Minibinder variants against an Rrf2 family transcriptional regulator

The target was an Rrf2 family transcriptional regulator from Chloroflexota.

Target sequence: MKRAQKSEYGLLALLELAREYGHGPLQSAAIARRRDIPAQYLQQILLSLRQAGLVASERGPRGGHELARPPEAITLLEAVEALEGSTATMECTMPGLQPGCSQSGHCVLIDVWRRVDEATQNVLRSITLADLARQESERAAAPMYYI

Starting binder sequence: MDKKAKKEARKIFKKYYKKFKKEKLTEKEFEESTDKYMEEFEKLQKKYGEKSPEIIFYWIDEDGELVKLEEAEPPYAVEEDGKYVWKSEKELEQ

Nothing was measured in an assay, and all structures and effects on binding are a model's predictions.

1. F41Y/E73H ranked far worse than the starting design. Binder F41, in helix 2, had rested against target L47, while binder E73, in a loop, had no steady partner. The mutant could not be placed on the target with confidence. An added hydroxyl may be unwelcome beside a nonpolar leucine, but the effects of the two substitutions could not be separated. Neither was kept.

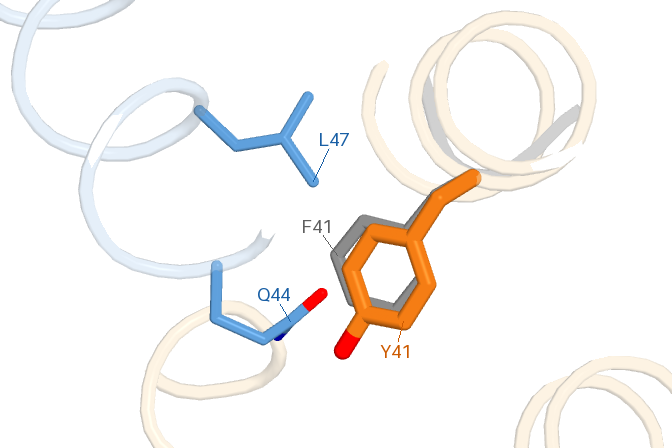
Binder F41Y beside target Q44 and L47, with the old side chain in gray, the new one in orange and target residues in blue. Dashes in these pictures mark polar contacts in a single prediction; the text follows the consensus of the predictions, so the two can differ.

2. P74N/E93A was predicted to impair binding relative to the start. Binder P74 had lain in a loop against target P38 and Y41, whereas binder E93, in helix 3, made no lasting contact. No reliable binding arrangement emerged. Asparagine lacks both the rigidity and the nonpolar ring of proline, a plausible cost here, although E93A may have contributed.

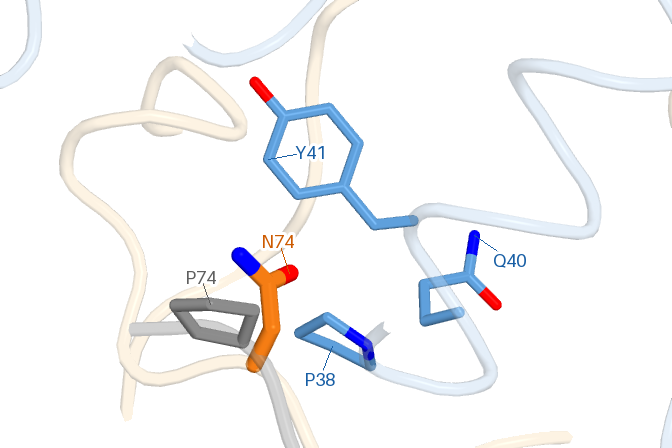
Binder P74N with target P38, Q40 and Y41.

3. With T34L, predicted affinity fell below that of the start. Binder T34, in helix 2, had sat against target Q43, and the mutant's position on the target was uncertain. A small side chain with a hydroxyl probably suits the neighbouring glutamine better than a larger, purely nonpolar one.

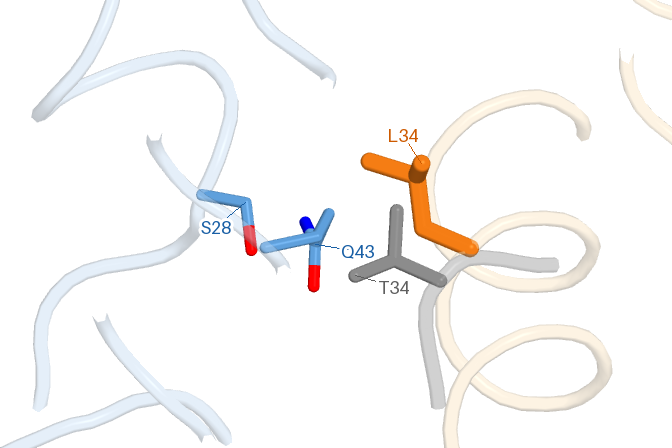
Binder T34L with target S28 and Q43.

4. The binder substitution K6E ranked worse than the start. This lysine, in helix 1, had no steady contact with the target, yet the mutant gave no dependable model of the complex. The contacts did not explain why reversing this charge mattered.

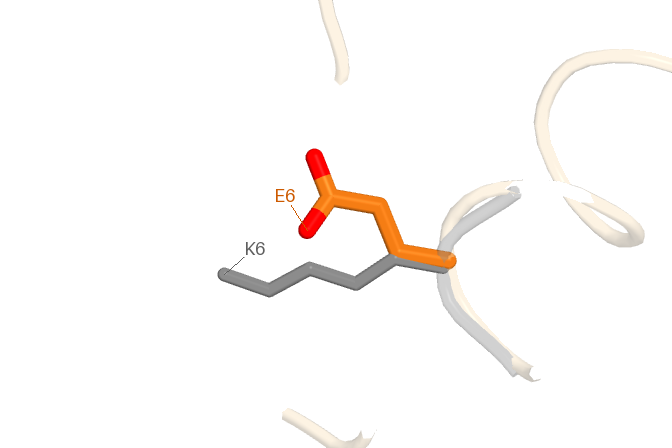
Binder K6E, with the mutant laid onto the earlier design's pose and no target residue near enough to draw.

5. E70Y/P74M was predicted to diminish binding sharply compared with the start. Binder E70, in a loop, had only grazed target A4, Q5 and Y41, while binder P74 had met target P38 and Y41. The mutant's contacts could not be assigned reliably. Both mutants that replaced P74 fared poorly, consistent with a role for proline in shaping the loop, but each carried another substitution.

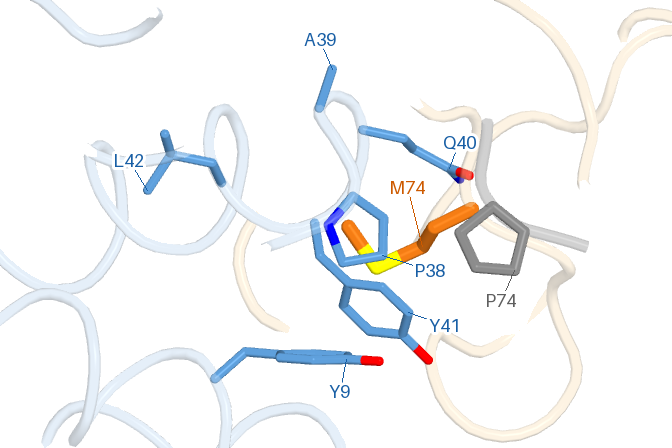
Binder P74M laid onto the earlier design's pose, among target residues including P38, Q40 and Y41.

6. M38I/W59Q ranked far below the start. Binder M38 had reached from helix 2 into a patch formed by target L46, L47, R50 and H65. Binder W59, in strand 1, had lain against target Q40 and hydrogen-bonded to it. The model found no convincing placement for the mutant. Branched isoleucine may lack the reach of methionine, and glutamine offers less surface than tryptophan, so either change could have been responsible.

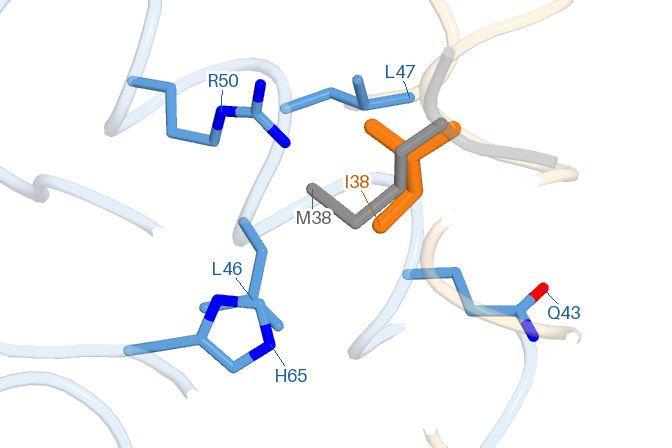
Binder M38I laid onto the earlier design's pose, with target Q43, L46, L47, R50 and H65.

7. For D35P, predicted affinity fell steeply from that of the start. Binder D35 had touched target R59, and the mutant complex was too uncertain to interpret. Position 35 lies within helix 2, where proline cannot donate the usual backbone hydrogen bond. Distortion of this interface helix was therefore a likely cause. The start remained the best design so far.

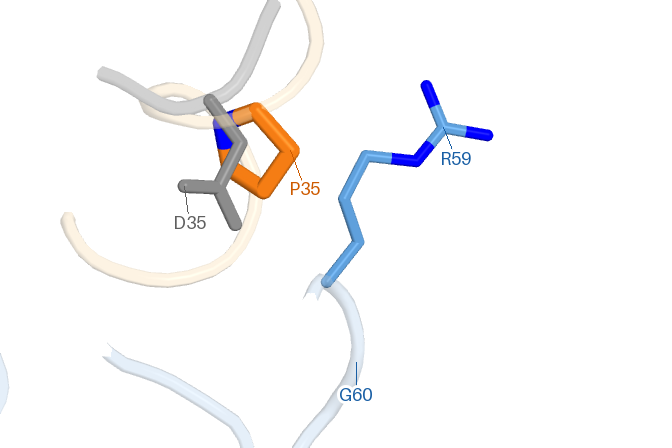
Binder D35P laid onto the earlier design's pose, near target R59 and G60.

8. F41L was predicted to improve binding over the start. In helix 2, the phenylalanine had contacted target L47, and the leucine instead settled against target Q44. Elsewhere, binder Y37, F57 and P74 gained packing against target Q44, S48 and Q40, respectively. Binder E27 lost its salt bridge to target R33, binder M38 its contact with target R50, and binder L69 its backbone hydrogen bond to target Y41. A smaller nonpolar side chain may have let the neighbouring residues fit more closely, which would also agree with the poor result for the mutant carrying F41Y. F41L was carried forward.

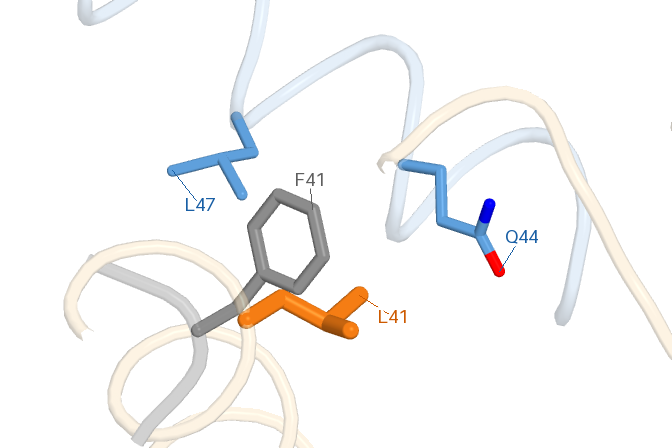
Binder F41L with target Q44 and L47.

9. W86T, added to the F41L design, ranked worse than that design. Binder W86, in strand 4, had lain against target Q40, but threonine found no steady partner. Binder P74 also lost its contact with target Q40, binder P75 its backbone hydrogen bond to the same residue, and binder Y76 its contact with target D36. The broad indole ring may thus have helped seat this whole stretch of the binder. Tryptophan was retained.

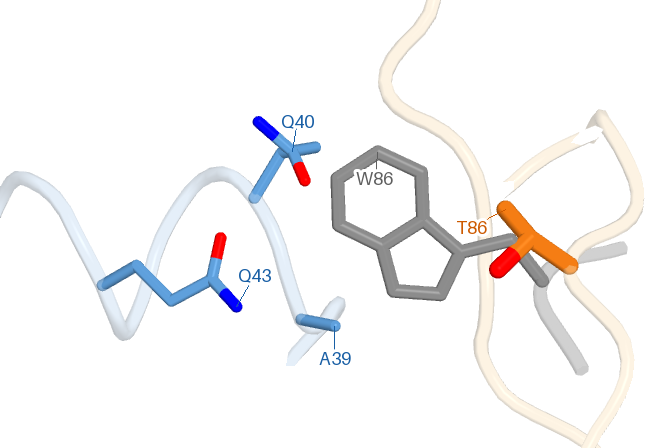
Binder W86T with target A39, Q40 and Q43.

10. E42K left predicted affinity about level with the best design so far. Binder E42, in helix 2, had touched target L47 and formed a salt bridge with target R50. The mutant was modelled in a different orientation, with the lysine hydrogen-bonded to target Q5. Repulsion from the arginine might account for the move, but the contacts did not explain the unchanged rank. The substitution was not kept.

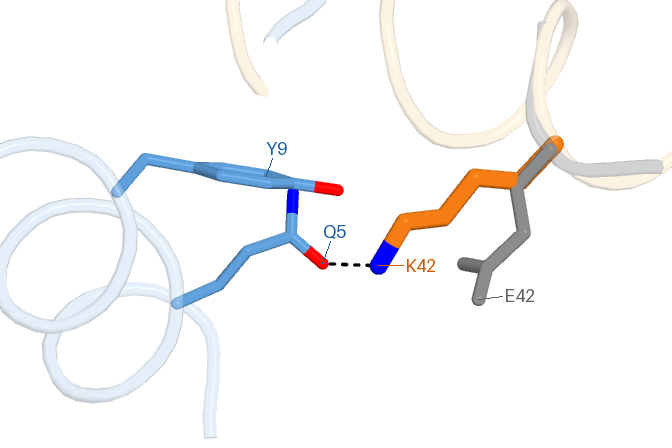
Binder E42K with target Q5 and Y9, the old binder laid onto the new pose.

11. F57N/E70D was predicted to boost binding greatly over the F41L design. Binder F57, in a loop, had rested against target K6, I45 and S48, and asparagine replaced that packing with a hydrogen bond to target K6. In another loop, binder E70 had only brushed the target, whereas the shorter aspartate hydrogen-bonded to target Y41. Binder L41 also gained contact with target L47, and binder I56 with target Q44. Compact hydrogen-bond acceptors plausibly suit the lysine amino group and tyrosine hydroxyl, although neither substitution was tested alone. Both were carried forward, making F41L/F57N/E70D the best design so far.

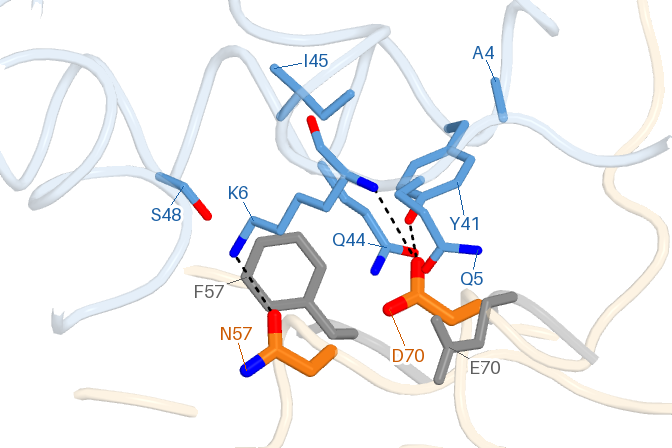
Binder F57N/E70D among target residues including K6, Y41, I45 and S48.

12. Adding A77L lowered predicted affinity relative to the best design so far. Binder A77, in strand 3, had scarcely reached target A39, and leucine extended to target A29. Binder F20 and W86 gained contacts with target Q43 and A39, respectively, and the backbone of binder L69 again bonded to target Y41. However, binder P75 lost its backbone hydrogen bond to target Q40, and binder Y76 left target D36 and I37. The extra bulk may have displaced these adjacent residues at a cost that outweighed the gains. Alanine stayed.

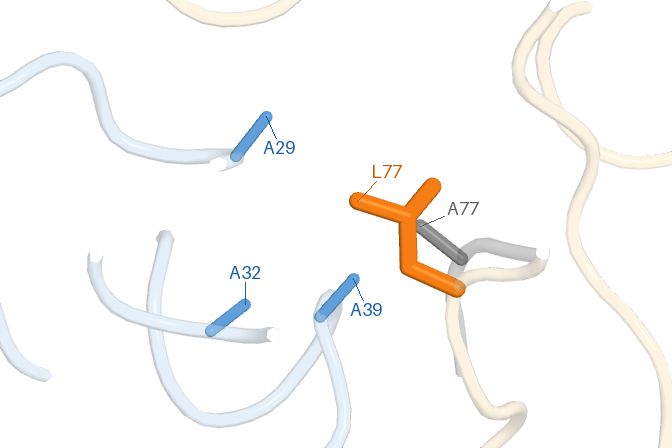
Binder A77L with target A29, A32 and A39.

13. I56L/A72S ranked far worse than the best design so far. Binder I56, in a loop, had nestled against target Q44, L47 and S48, with its backbone hydrogen-bonded to that glutamine. The mutant sat differently on the target, where leucine met P38, Q40 and Y41 and formed backbone hydrogen bonds with target A39 and Q40. Binder position 72 made no steady contact before or after. The original fit may depend on the shape of isoleucine, but an effect of A72S on its own loop could not be excluded.

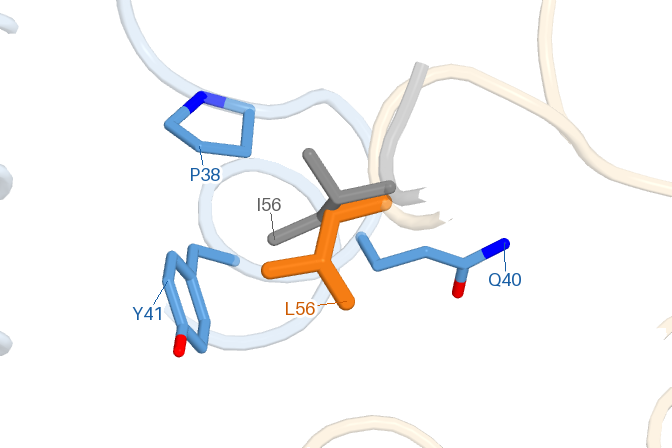
Binder I56L with target P38, Q40 and Y41, the old binder laid onto the new pose.

14. Y76S was predicted to impair binding severely compared with the best design so far. Binder Y76, in strand 3, had covered target D36, I37 and P38, while serine made only glancing contact with target Q43. The binder shifted, and its Y37 gained contact with target Q40. Binder M38 and I56 lost packing against target L46 and Q44, respectively, and binder Q45 lost its hydrogen bond to target Q51. The aromatic ring probably anchored the binder on this target loop in a way serine was too small to match.

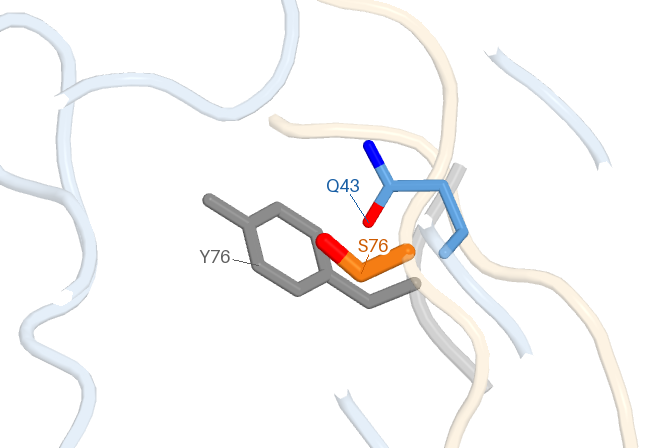
Binder Y76S with target Q43, the old binder laid onto the new pose.

15. With I56S/Y58T, predicted affinity fell far below that of the best design so far. Binder S56 hydrogen-bonded to target K6 and S48 and still touched the latter, but lacked the isoleucine's contacts with target Q44 and L47. In strand 1, binder T58 kept the backbone hydrogen bond to target Q44, and binder I55 gained one. Binder Y37 and L41 lost their packing against that glutamine, while binder M38 exchanged target H65 for R50. The new hydrogen bonds apparently did not make up for the lost packing, though the share of each substitution was unknown.

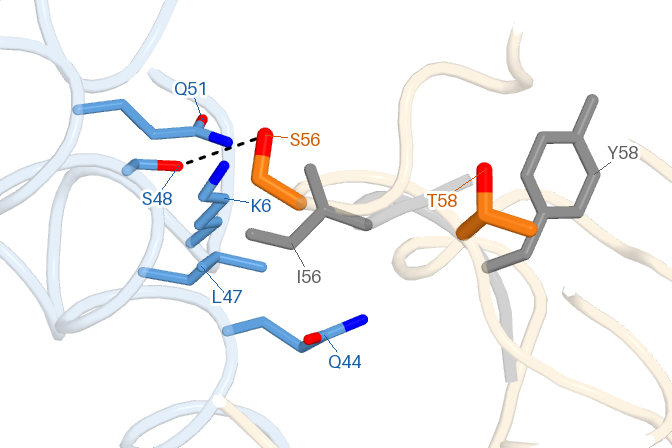
Binder I56S/Y58T with target K6, Q44, L47, S48 and Q51.

16. F30Y ranked about the same as the best design so far. Either ring at this helix 2 position lay against target A29, and binder W86 gained a contact with target A39. The added hydroxyl formed no hydrogen bond to the target, which may be why it made little difference. Phenylalanine was retained.

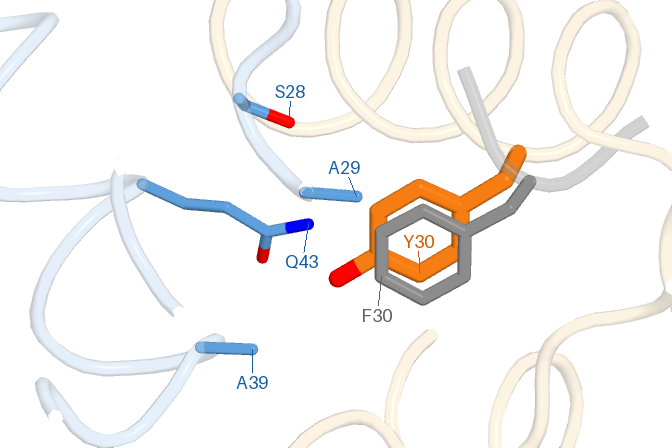
Binder F30Y with target S28, A29, A39 and Q43.

The best design overall was mutant 11, which carried F41L/F57N/E70D. It ranked far better than the start, and its interface was predicted with confidence.

Final binder sequence: MDKKAKKEARKIFKKYYKKFKKEKLTEKEFEESTDKYMEELEKLQKKYGEKSPEIINYWIDEDGELVKLDEAEPPYAVEEDGKYVWKSEKELEQ

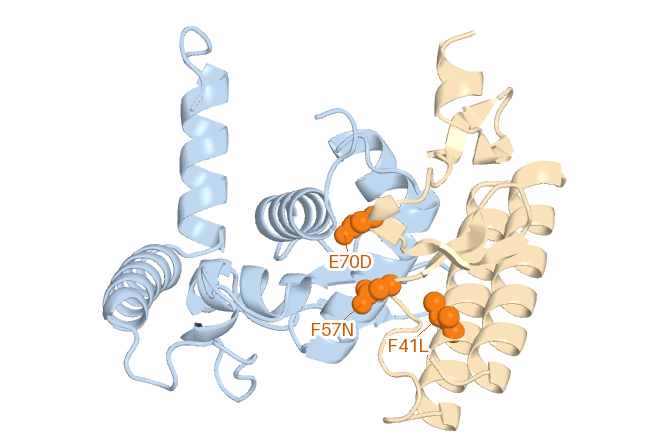
The whole final complex, with the target in pale blue, the binder in pale orange and side chains that differ from the start as orange spheres.

The predictions favored a binder that fits closely around target Q43, Q44, L46 and L47. On the binder, that meant a small polar residue at 34, tyrosine at 37, leucine rather than an aromatic ring at 41, and probably methionine at 38 and isoleucine at 56, both changed only in double mutants. Target Q44 also received hydrogen bonds from binder Y37 and the backbones of binder I56 and Y58. Around this centre, the predictions favored the short polar binder pair N57 and D70, facing target K6 and Y41. Binder E31, E39, E42 and Q45 made further polar links to target S28, R59, R50 and Q51, respectively, though none was shown to be essential.

Along target D36 to Y41, the predictions favored large aromatic side chains at binder positions 76 and 86 and a small one at 77, alongside the binder's P74 and P75 loop. They argued against proline within helix 2, extra bulk at binder positions 34 or 77, and small polar replacements at 76, 86 and probably 56.